The target is a bacterial UBP-type domain-containing protein.

Target sequence: MDLDGACTHINALGAVTRPKKLECEDCIKIGADWVHLRTCQTCGGTRCCDSSPNRHASRHAKSSGHPVVSSAEPGERWLYCYPDDNAAEY

Starting antibody Fv, numbered sequentially along each chain: VH: QVQLQESGPGLVKPSQTLSLTCSFSGFSFTLSLAVVGWIRQPSGKGLEWLAHIDWSDKTEYNPSLKSRLTISKDTSKNQVSLKITSVTAADTAVYFCAHSRKYDDNRNYWGQGTLVTVSS VL: DIQMTQSTSSLSASVGDRVTITCRASQSISNRLNWYQQKPGKAVKLLIYYASNLRSGVPSRFSGSGSGTDYTLTISSLQQEDFATYFCQQHYSYPPTFGQGTKLEIK

This is the structural model for those sequences.
């Protein structure tokens, strides 16, 4: 991608991966709730945001080294890079 | 560290234009999808949201005040400005600027506020 | 506009008390509700976001609960520094609106 102001991790993406299901895959395993969803742009997993009790998306980014998520919320078209604390609309 | 500091004239006469400046540090509008807004509080009263401006220069205004408000930003000076035209005593308040980000509800920071008095 | 009502404008309590402050919205706001603490001459501080999430650095004696139209801020064991004014605020629809505040005073 060639997004103005975006970091190299975001601009290394070819296409944005969409969620397969609108649910947090890790919350489902423990019967927990979430607020908003993020989809990992490396592995395609969808996990809950940092406003959620369990914050699975940011924990996954830290543990896996996968840097970039997209919003999985309907009508939202933005990417976020955890290591660079950088975001961009697409 | 996100920091915001309001500055204003202190005293303004009725019918004049009130100009306020929010000086900020610790974030970039475009790199963080930032939003900066203005909120006011008349003495002994509740908080009233006035306006905000986002990273793409999109603005929103309180409909009850929209015809009198202009918000703008100057990212080269790290400033957000608010103008209120045709002021009256009802515009006497403490004025706050506040920061948030599109993707992070946990990050919300306010300035200390600046008192503006409208008096003849 | 969504009206936010804090039915108690002033509340007296002693250090160590459990305090509950309520906020009611004129329509359902799907937990898009923040709680703020305000002290004179100080920056307003976010305490609770999305109805129940404690902001980083806020003491664990603060908690938020509720859903739909009815929301509650609780301080489990009141400390001297907690005497302040508390506001709820909805961010479900524009314009964002605030409750009128609840002033927590020393008994």
């Amino acid at each position: 991608m060639d997004l103005d102001g975006a970091c190299t991790h975001i601009n290394a993406l070819g296409a944005v991966t969409r969620p397969k299901k609108l649910e947090c895959e890790d919350c489902i395993k423990i019967g927990a709730d979430w607020v908003h969803l993020r989809t990992c742009q490396t592995c395609g997993g969808t996990r809950c945001c940092d406003s959620s009790p369990n914050r699975h998306a940011s924990r996954h980014a830290k543990s896996s080294g996968h840097p970039v998520v997209s919003s999985a919320e309907p009508g939202e078209r933005w990417l976020y890079c955890y290591p660079d604390d950088n975001a961009a609309e697409y | 560290q996100v920091q915001l500091q309001e500055s204003g004239p202190g005293l303004v006469k009725p019918s004049q234009t009130l100009s306020l400046t929010c000086s900020f540090s610790g974030f970039s509008f475009t790199l963080s999808l930032a939003v900066v807004g203005w909120i006011r509080q008349p003495s002994g009263k509740g908080l009233e949201w006035l306006a905000h401006i986002d990273w793409s220069d999109k603005t929103e205004y309180n409909p009850s005040l929209k015809s009198r408000l202009t918000i703008s930003k100057d990212t080269s000076k790290n400033q957000v400005s608010l103008k209120i035209t045709s002021v009256t005593a009802a515009d006497t308040a403490v004025y706050f600027c506040a920061h948030s980000r599109k993707y992070d509800d946990n990050r919300n920071y306010w300035g200390q506020g600046t008192l503006v008095t409208v008096s003849s | 506009d969504i009206q936010m009502t804090q039915s108690t404008s002033s509340l007296s309590a002693s250090v160590g008390d459990r305090v509950t402050i309520t906020c009611r919205a004129s329509q359902s706001i799907s937990n898009r509700l923040n709680w703020y603490q305000q002290k004179p001459g100080k920056a307003v501080k976010l305490l609770i976001y999305y109805a129940s999430n404690l902001r980083s650095g806020v003491p664990s004696r603060f908690s938020g609960s509720g859903s739909g139209t009815d929301y509650t801020l609780t301080i489990s064991s009141l400390q001297q520094e907690d005497f302040a004014t508390y506001f709820c605020q909805q961010h479900y629809s524009y314009p964002p609106t605030f409750g009128q505040g609840t002033k927590l005073e020393i008994k």

All structures and outcomes here are computed predictions, judged at the binding interface, rather than measurements.

## Trimming large side chains

What do VH p.Leu31Ile, p.Trp55Met and p.Arg107Gln do alongside VL p.Tyr50Val? Predicted binding is about unchanged. The pose shifts, and VH positions 31, 55 and 107 lose their bonds to target Asn86, Ala87, Glu89 and Asp85. The contacts don't explain why this costs so little.

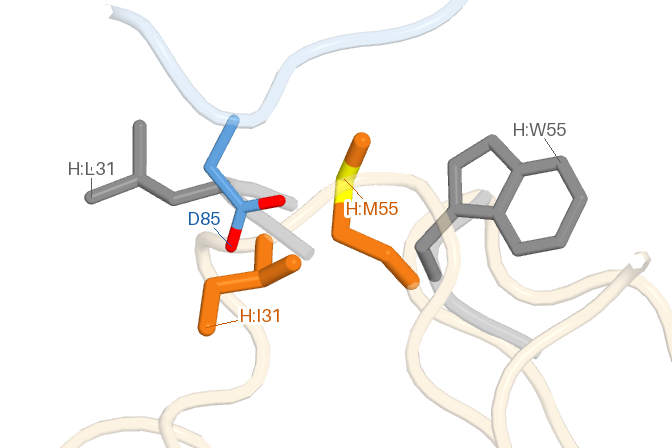
VH p.Leu31Ile and p.Trp55Met near target Asp85, with old side chains gray, new ones orange and target residues blue. Here and below, any dashes link polar atoms that lie close in one sampled model; a bond that most other predictions lack is treated as absent in the text.

## Adding aromatic rings

How do VH p.Leu31Phe, p.Asp105Tyr and p.Arg107Phe fare with VL p.Ser30Asp? This candidate is a far poorer predicted binder. It cannot be placed reliably, perhaps because rings supplant the VH groups that hydrogen-bond to target Ser51 and pair with target Asp85.

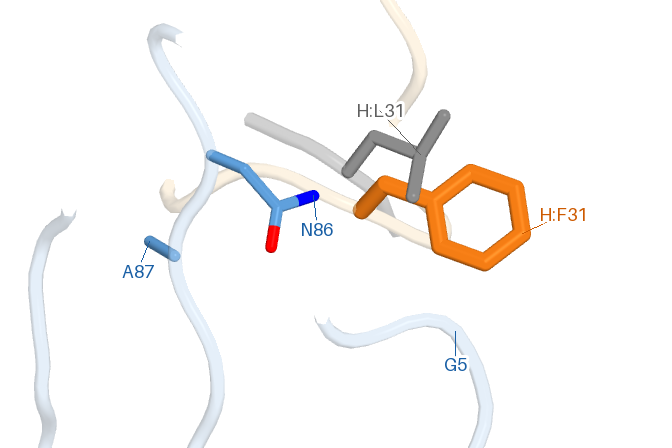
VH p.Leu31Phe with target Gly5, Asn86 and Ala87.

## Phenylalanine in each VH loop

What about VH p.Leu31Phe, p.Trp55Phe, p.Lys102Phe and p.Asp105Tyr? They are predicted to impair binding severely. No dependable pose emerges, but phenylalanine can reproduce neither VH Trp55's hydrogen bond to target Glu89 nor VH Lys102's salt bridge to target Glu76.

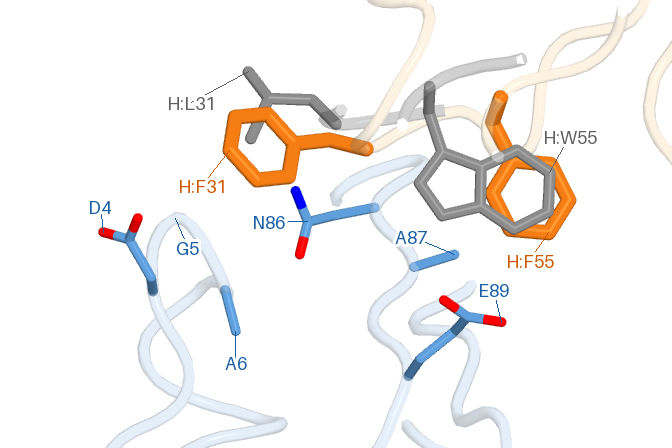
VH p.Leu31Phe and p.Trp55Phe with target Gly5, Asn86, Ala87 and Glu89.

## Moving positive charge

What follows from VH p.Trp55Arg, p.Lys102Ile and p.Tyr103Phe plus VL p.Arg32Gln? The candidate is inferior by the score. The original VH residues touch target Glu89, Glu76, Trp78 and Tyr80, but the new pose is too uncertain to show what survives.

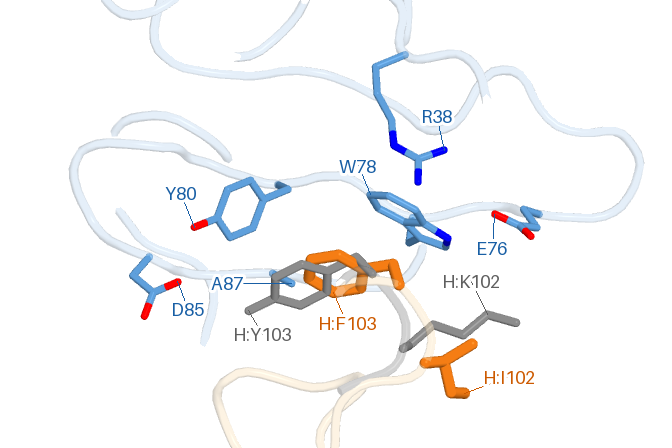
VH p.Tyr103Phe and p.Lys102Ile with target Glu76, Trp78 and Tyr80.

## Around target Ser51

Do VH p.Asp105Thr and VL p.Tyr49His and p.Asn53Ser matter? Together they leave predicted binding about level. VL His49 loses hydrogen bonds to target Asp50 and Arg55, and VH Thr105 only grazes target Ser51. VL Ser53 keeps its bond to that serine's backbone and adds packing, which may compensate.

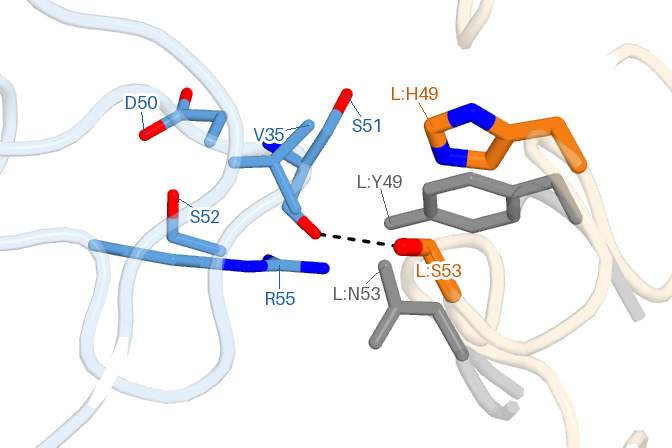
VL p.Tyr49His and p.Asn53Ser with target Asp50, Ser51 and Arg55.

## Relocating arginine

What happens with VH p.Arg107Tyr and VL p.Arg32Tyr and p.Asn53Arg? Binding becomes far less likely, by the model. No pose is trustworthy, though losing VH Arg107's salt bridge to target Asp85 may contribute.

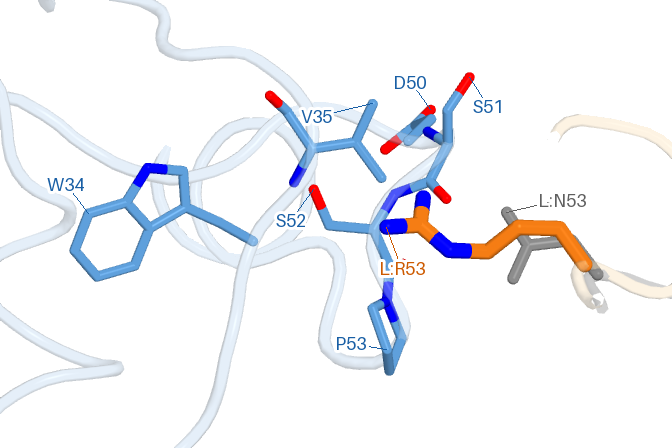
VL p.Asn53Arg, overlaid on the earlier pose near target Val35 and Ser51.

## Reshaping CDR-H3

How do VH p.Lys102His, p.Tyr103Val and p.Asp105Thr combine with VL p.Tyr50Val? They give a comparable predicted binder, so the starting design stays. Conserved roles may explain this: in VH, His102 hydrogen-bonds to target Glu76 in place of the salt bridge, Val103 still rests against target Trp78 and Tyr80, and Thr105 still bonds to target Ser51.

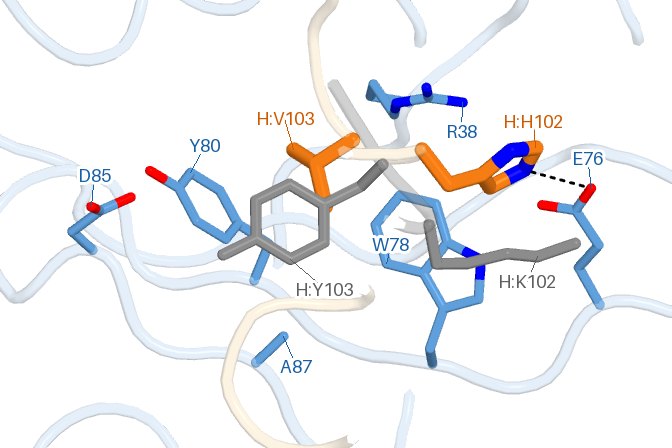
VH p.Tyr103Val and p.Lys102His with target Arg38, Glu76, Trp78 and Tyr80.

## Along the target's strands

What comes of VH p.Leu31Ala, p.Ser32Asn and p.Lys102Ile? This candidate is predicted to bind far more tightly and becomes the best design so far.

VH Ala31 gives up leucine's contact with target Gly5 but keeps the backbone hydrogen bonds to target Asn86 and Ala87, which need no large side chain. VH Asn32 bonds to the backbone of target Asp85, where serine made no lasting contact. VH Ile102 trades the salt bridge with target Glu76 for packing against target Trp78. Covering a hydrophobic ring may be worth more than a charge pair, though no replacement is tested alone.

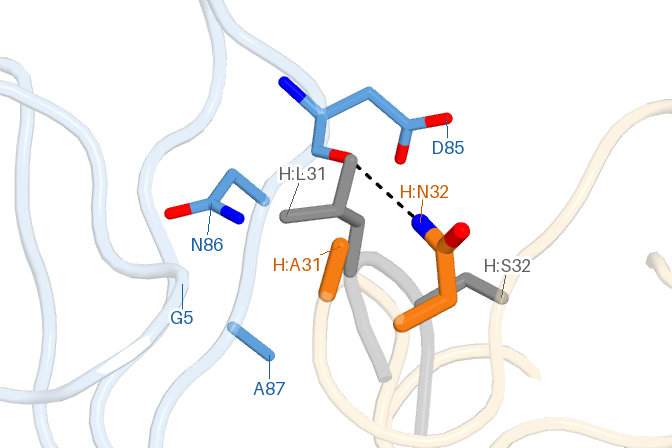
VH p.Leu31Ala and p.Ser32Asn with target Gly5, Asp85, Asn86 and Ala87.

## Outside the contact surface

What do VH p.Asn106Glu and VL p.Ser30Gly, p.Asn31Gly and p.Pro96Trp do? They are predicted to improve binding, and all four carry forward. None of these positions steadily touches the target before or after, so the contacts leave the gain unexplained.

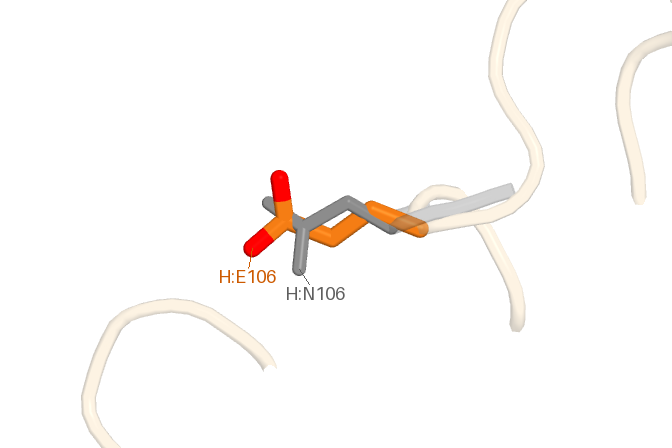
VH p.Asn106Glu, with no target residue close enough to draw.

## Lysines and a glutamate

How about VH p.Arg101Lys and p.Tyr103Lys with VL p.Tyr50Glu? The result is far inferior by the score to the best design so far. Its pose is unresolved. Charges may be poor substitutes for tyrosines that cover target Trp78, Tyr80 and Val35, and the salt bridge from VH position 101 to target Asp85 may also suffer.

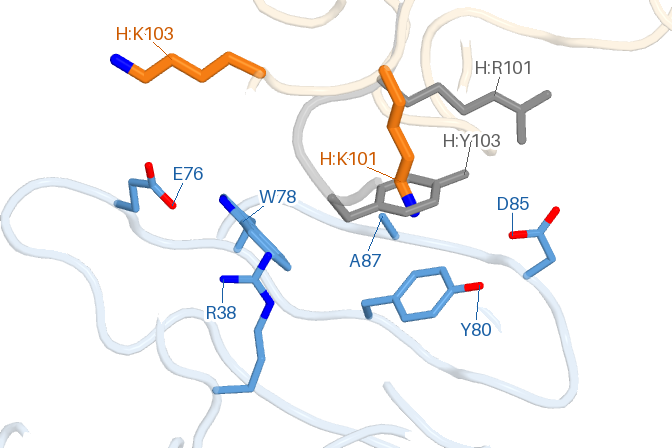
VH p.Tyr103Lys and p.Arg101Lys, overlaid on the earlier pose near target Trp78, Tyr80 and Asp85.

## CDR-H1 and two reversions

What if VH p.Thr30Lys and p.Asn32His accompany VL p.Gly30Ser and p.Trp96Pro? This is a better predicted binder and becomes the best design so far.

Where VH Thr30 only brushed target Ala87, lysine lies against target Asp4 and Gly5 and forms a salt bridge with the aspartate. VH His32 keeps the bond to target Asp85's backbone and adds packing. These contacts plausibly explain the gain, since the two restored VL residues make no steady contact.

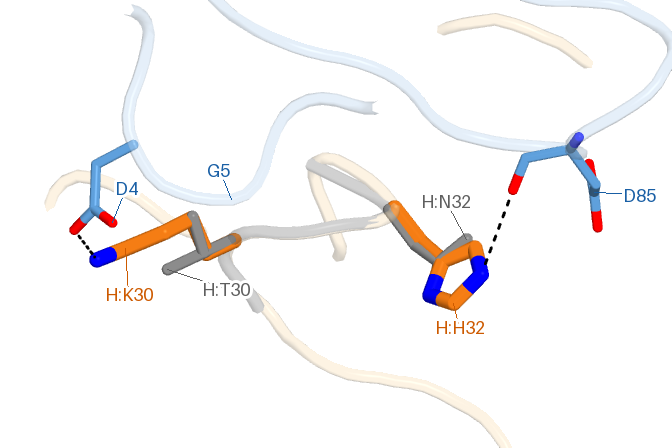
VH p.Thr30Lys and p.Asn32His with target Asp4, Gly5 and Asp85.

## Rings at VH 33 and 107

Where do VH p.Lys30Arg, p.His32Asn, p.Leu33Phe and p.Arg107Phe lead? The candidate is predicted to bind much more weakly. Without a reliable pose, causes are guesses: phenylalanine may crowd VH Leu33's place against target Trp78, Ala87 and Ala88, and it cannot replace VH Arg107's charge.

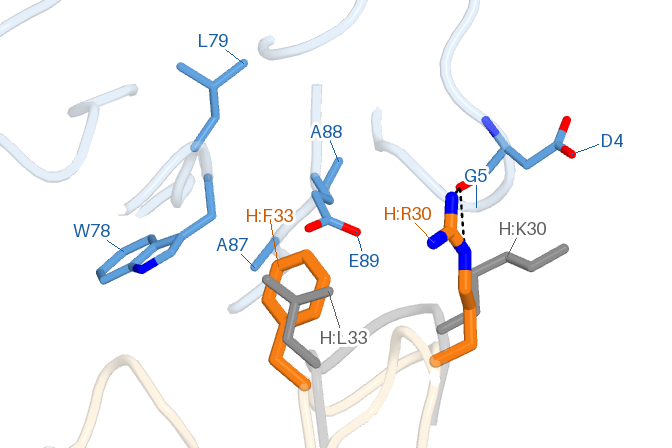
VH p.Leu33Phe and p.Lys30Arg with target Asp4, Trp78, Ala87 and Ala88.

## Smaller residues across the site

What is the effect of VH p.Trp55Ala, p.Asp105Pro and p.Arg107Asn with VL p.Tyr50Asn? They are predicted to impair binding sharply. VH loses its hold on target Glu89 and two bonds to target Asp85. VH Pro105 now touches target Asp50 and VL Asn50 bonds to target Ser51, apparently too little in return.

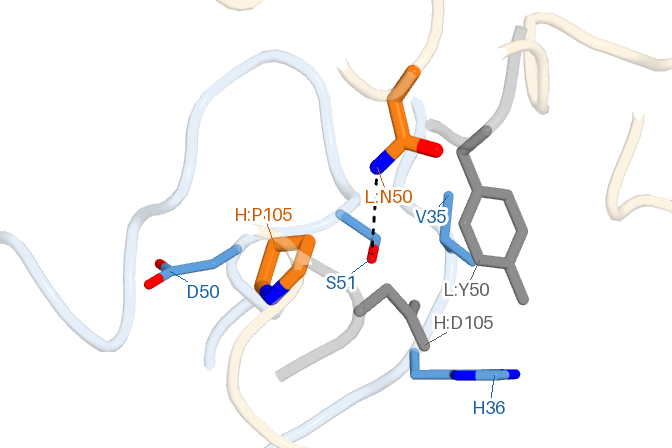
VL p.Tyr50Asn and VH p.Asp105Pro with target Val35, Asp50 and Ser51.

## Tyrosines in CDR-H3 and CDR-L1

How do VH p.Ile102Tyr and p.Asp104Gly fare with VL p.Gly31Asn and p.Arg32Tyr? They make a much poorer predicted binder. VH Tyr102 loses isoleucine's packing against target Trp78, and VH Tyr103 loses a hydrogen bond it had acquired to target Asp85. Glycine may loosen the loop, and new bonds to target Tyr80 and Asp50 seem not to compensate.

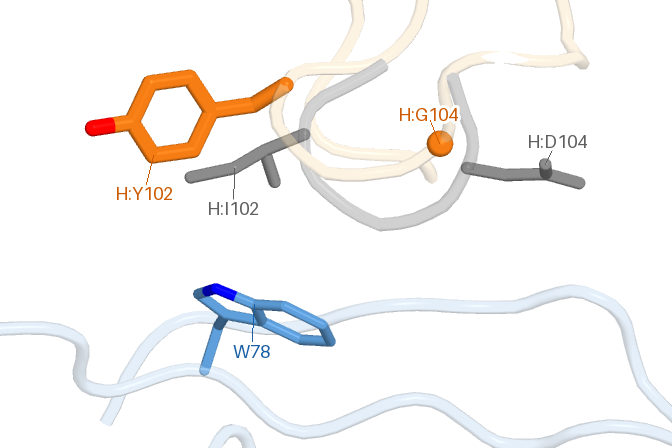
VH p.Ile102Tyr and p.Asp104Gly with target Trp78.

## Branched residues and CDR-L2

What about VH p.Ala31Ile and p.Tyr103Val with VL p.Asn53Tyr and p.Leu54Asp? This candidate is less likely to bind, by the model. VH Ile31 keeps its backbone bonds, but VH Val103 loses target Ala87 and Asp85, and VL loses hydrogen bonds to target Ser51 and Arg55. These losses appear to outweigh gains such as a salt bridge from VH Glu106 to target Arg55.

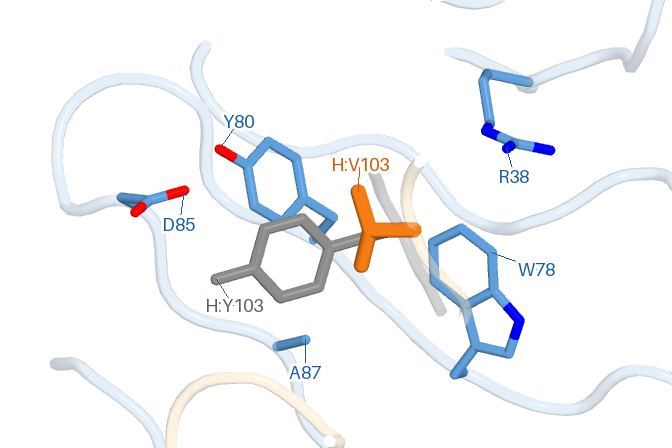
VH p.Tyr103Val with target Arg38, Trp78, Tyr80, Asp85 and Ala87.

## Similar side chains near target Asp85

What do VH p.Tyr103Phe and p.Arg107Lys bring with VL p.Arg32Gly and p.Leu54Phe? Predicted binding is far weaker. VH Phe103 preserves the ring's packing but lacks the hydroxyl that bonds to target Asp85, and VH Lys107 loses the salt bridge to the same residue. The replaced VL residues hardly touched the target, making the VH losses the likelier cause.

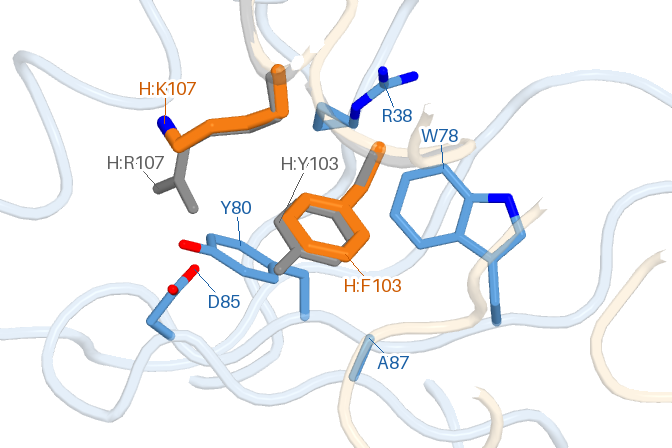
VH p.Tyr103Phe and p.Arg107Lys with target Trp78, Tyr80 and Asp85.

## An aspartate at VL 53

How does VH p.Ala31Val combine with VL p.Arg32Ser, p.Tyr50Phe and p.Asn53Asp? By the score, the candidate is far inferior. VH Val31 and VL Phe50 preserve their contacts, whereas VL Asp53 loses the bond to target Ser51's backbone, possibly because aspartate lacks asparagine's hydrogen-bond donor.

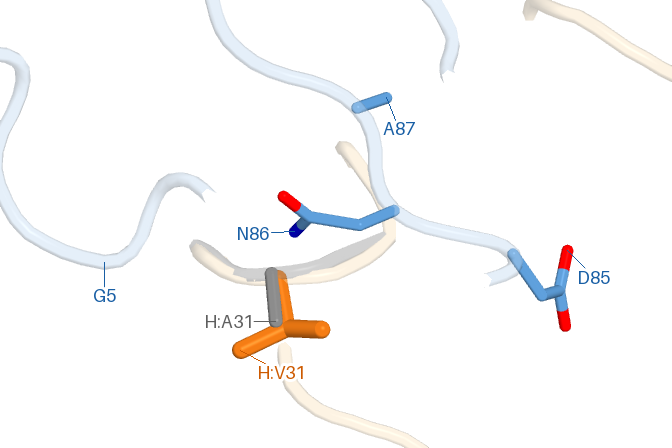
VH p.Ala31Val with target Asn86 and Ala87.

## Keeping charge, changing shape

What happens with VH p.Phe29Leu, p.Lys30Arg and p.Asp105Glu? The candidate is predicted to bind far more weakly. VH Glu105 still bonds to target Ser51, but VH Arg30 loses lysine's contacts with target Asp4 and Gly5. Arginine may fit poorly, or the neighboring leucine may reshape the loop.

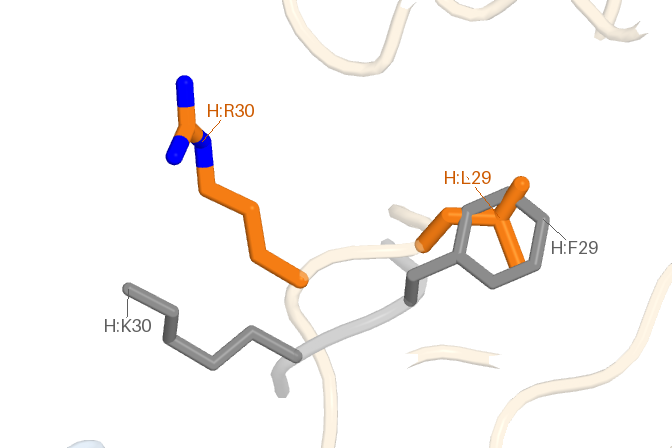
VH p.Lys30Arg and p.Phe29Leu, with no target residue close enough to draw.

## What this target wants

The best design overall is a far better predicted binder than the start. It carries VH p.Thr30Lys, p.Leu31Ala, p.Ser32His, p.Lys102Ile and p.Asn106Glu, plus VL p.Asn31Gly.

Final sequences: VH: QVQLQESGPGLVKPSQTLSLTCSFSGFSFKAHLAVVGWIRQPSGKGLEWLAHIDWSDKTEYNPSLKSRLTISKDTSKNQVSLKITSVTAADTAVYFCAHSRIYDDERNYWGQGTLVTVSS VL: DIQMTQSTSSLSASVGDRVTITCRASQSISGRLNWYQQKPGKAVKLLIYYASNLRSGVPSRFSGSGSGTDYTLTISSLQQEDFATYFCQQHYSYPPTFGQGTKLEIK

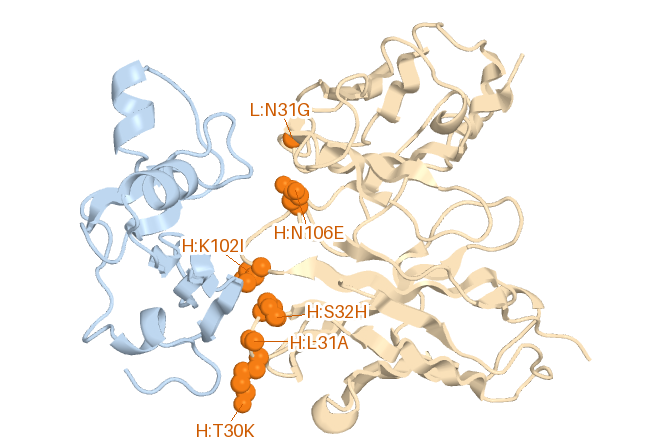
The final complex, with the target pale blue, the binder pale orange and side chains that differ from the start as orange spheres.

The predictions favor surrounding target Asp85 with VH partners: salt bridges from Arg101 and Arg107, and hydrogen bonds from Tyr103 and His32. Around target Trp78, Tyr80 and Ala87, they favor hydrophobic cover from VH Leu33, Ile102 and Tyr103. A small VH Ala31 suffices for backbone pairing, while VH Lys30 meets target Asp4 and VH Trp55 meets target Glu89. Target Ser51 takes hydrogen bonds from VH Asp105 and VL Asn53, and packing from VL Tyr49 and Tyr50.

Because replacements come in groups, individual warnings are tentative. The predictions disfavor candidates with aromatic rings at VH 31 or 107, or charges at VH 103, VL 50 or VL 53. Even conservative replacements deserve caution when they cost a bond to target Asp85 or Asp4.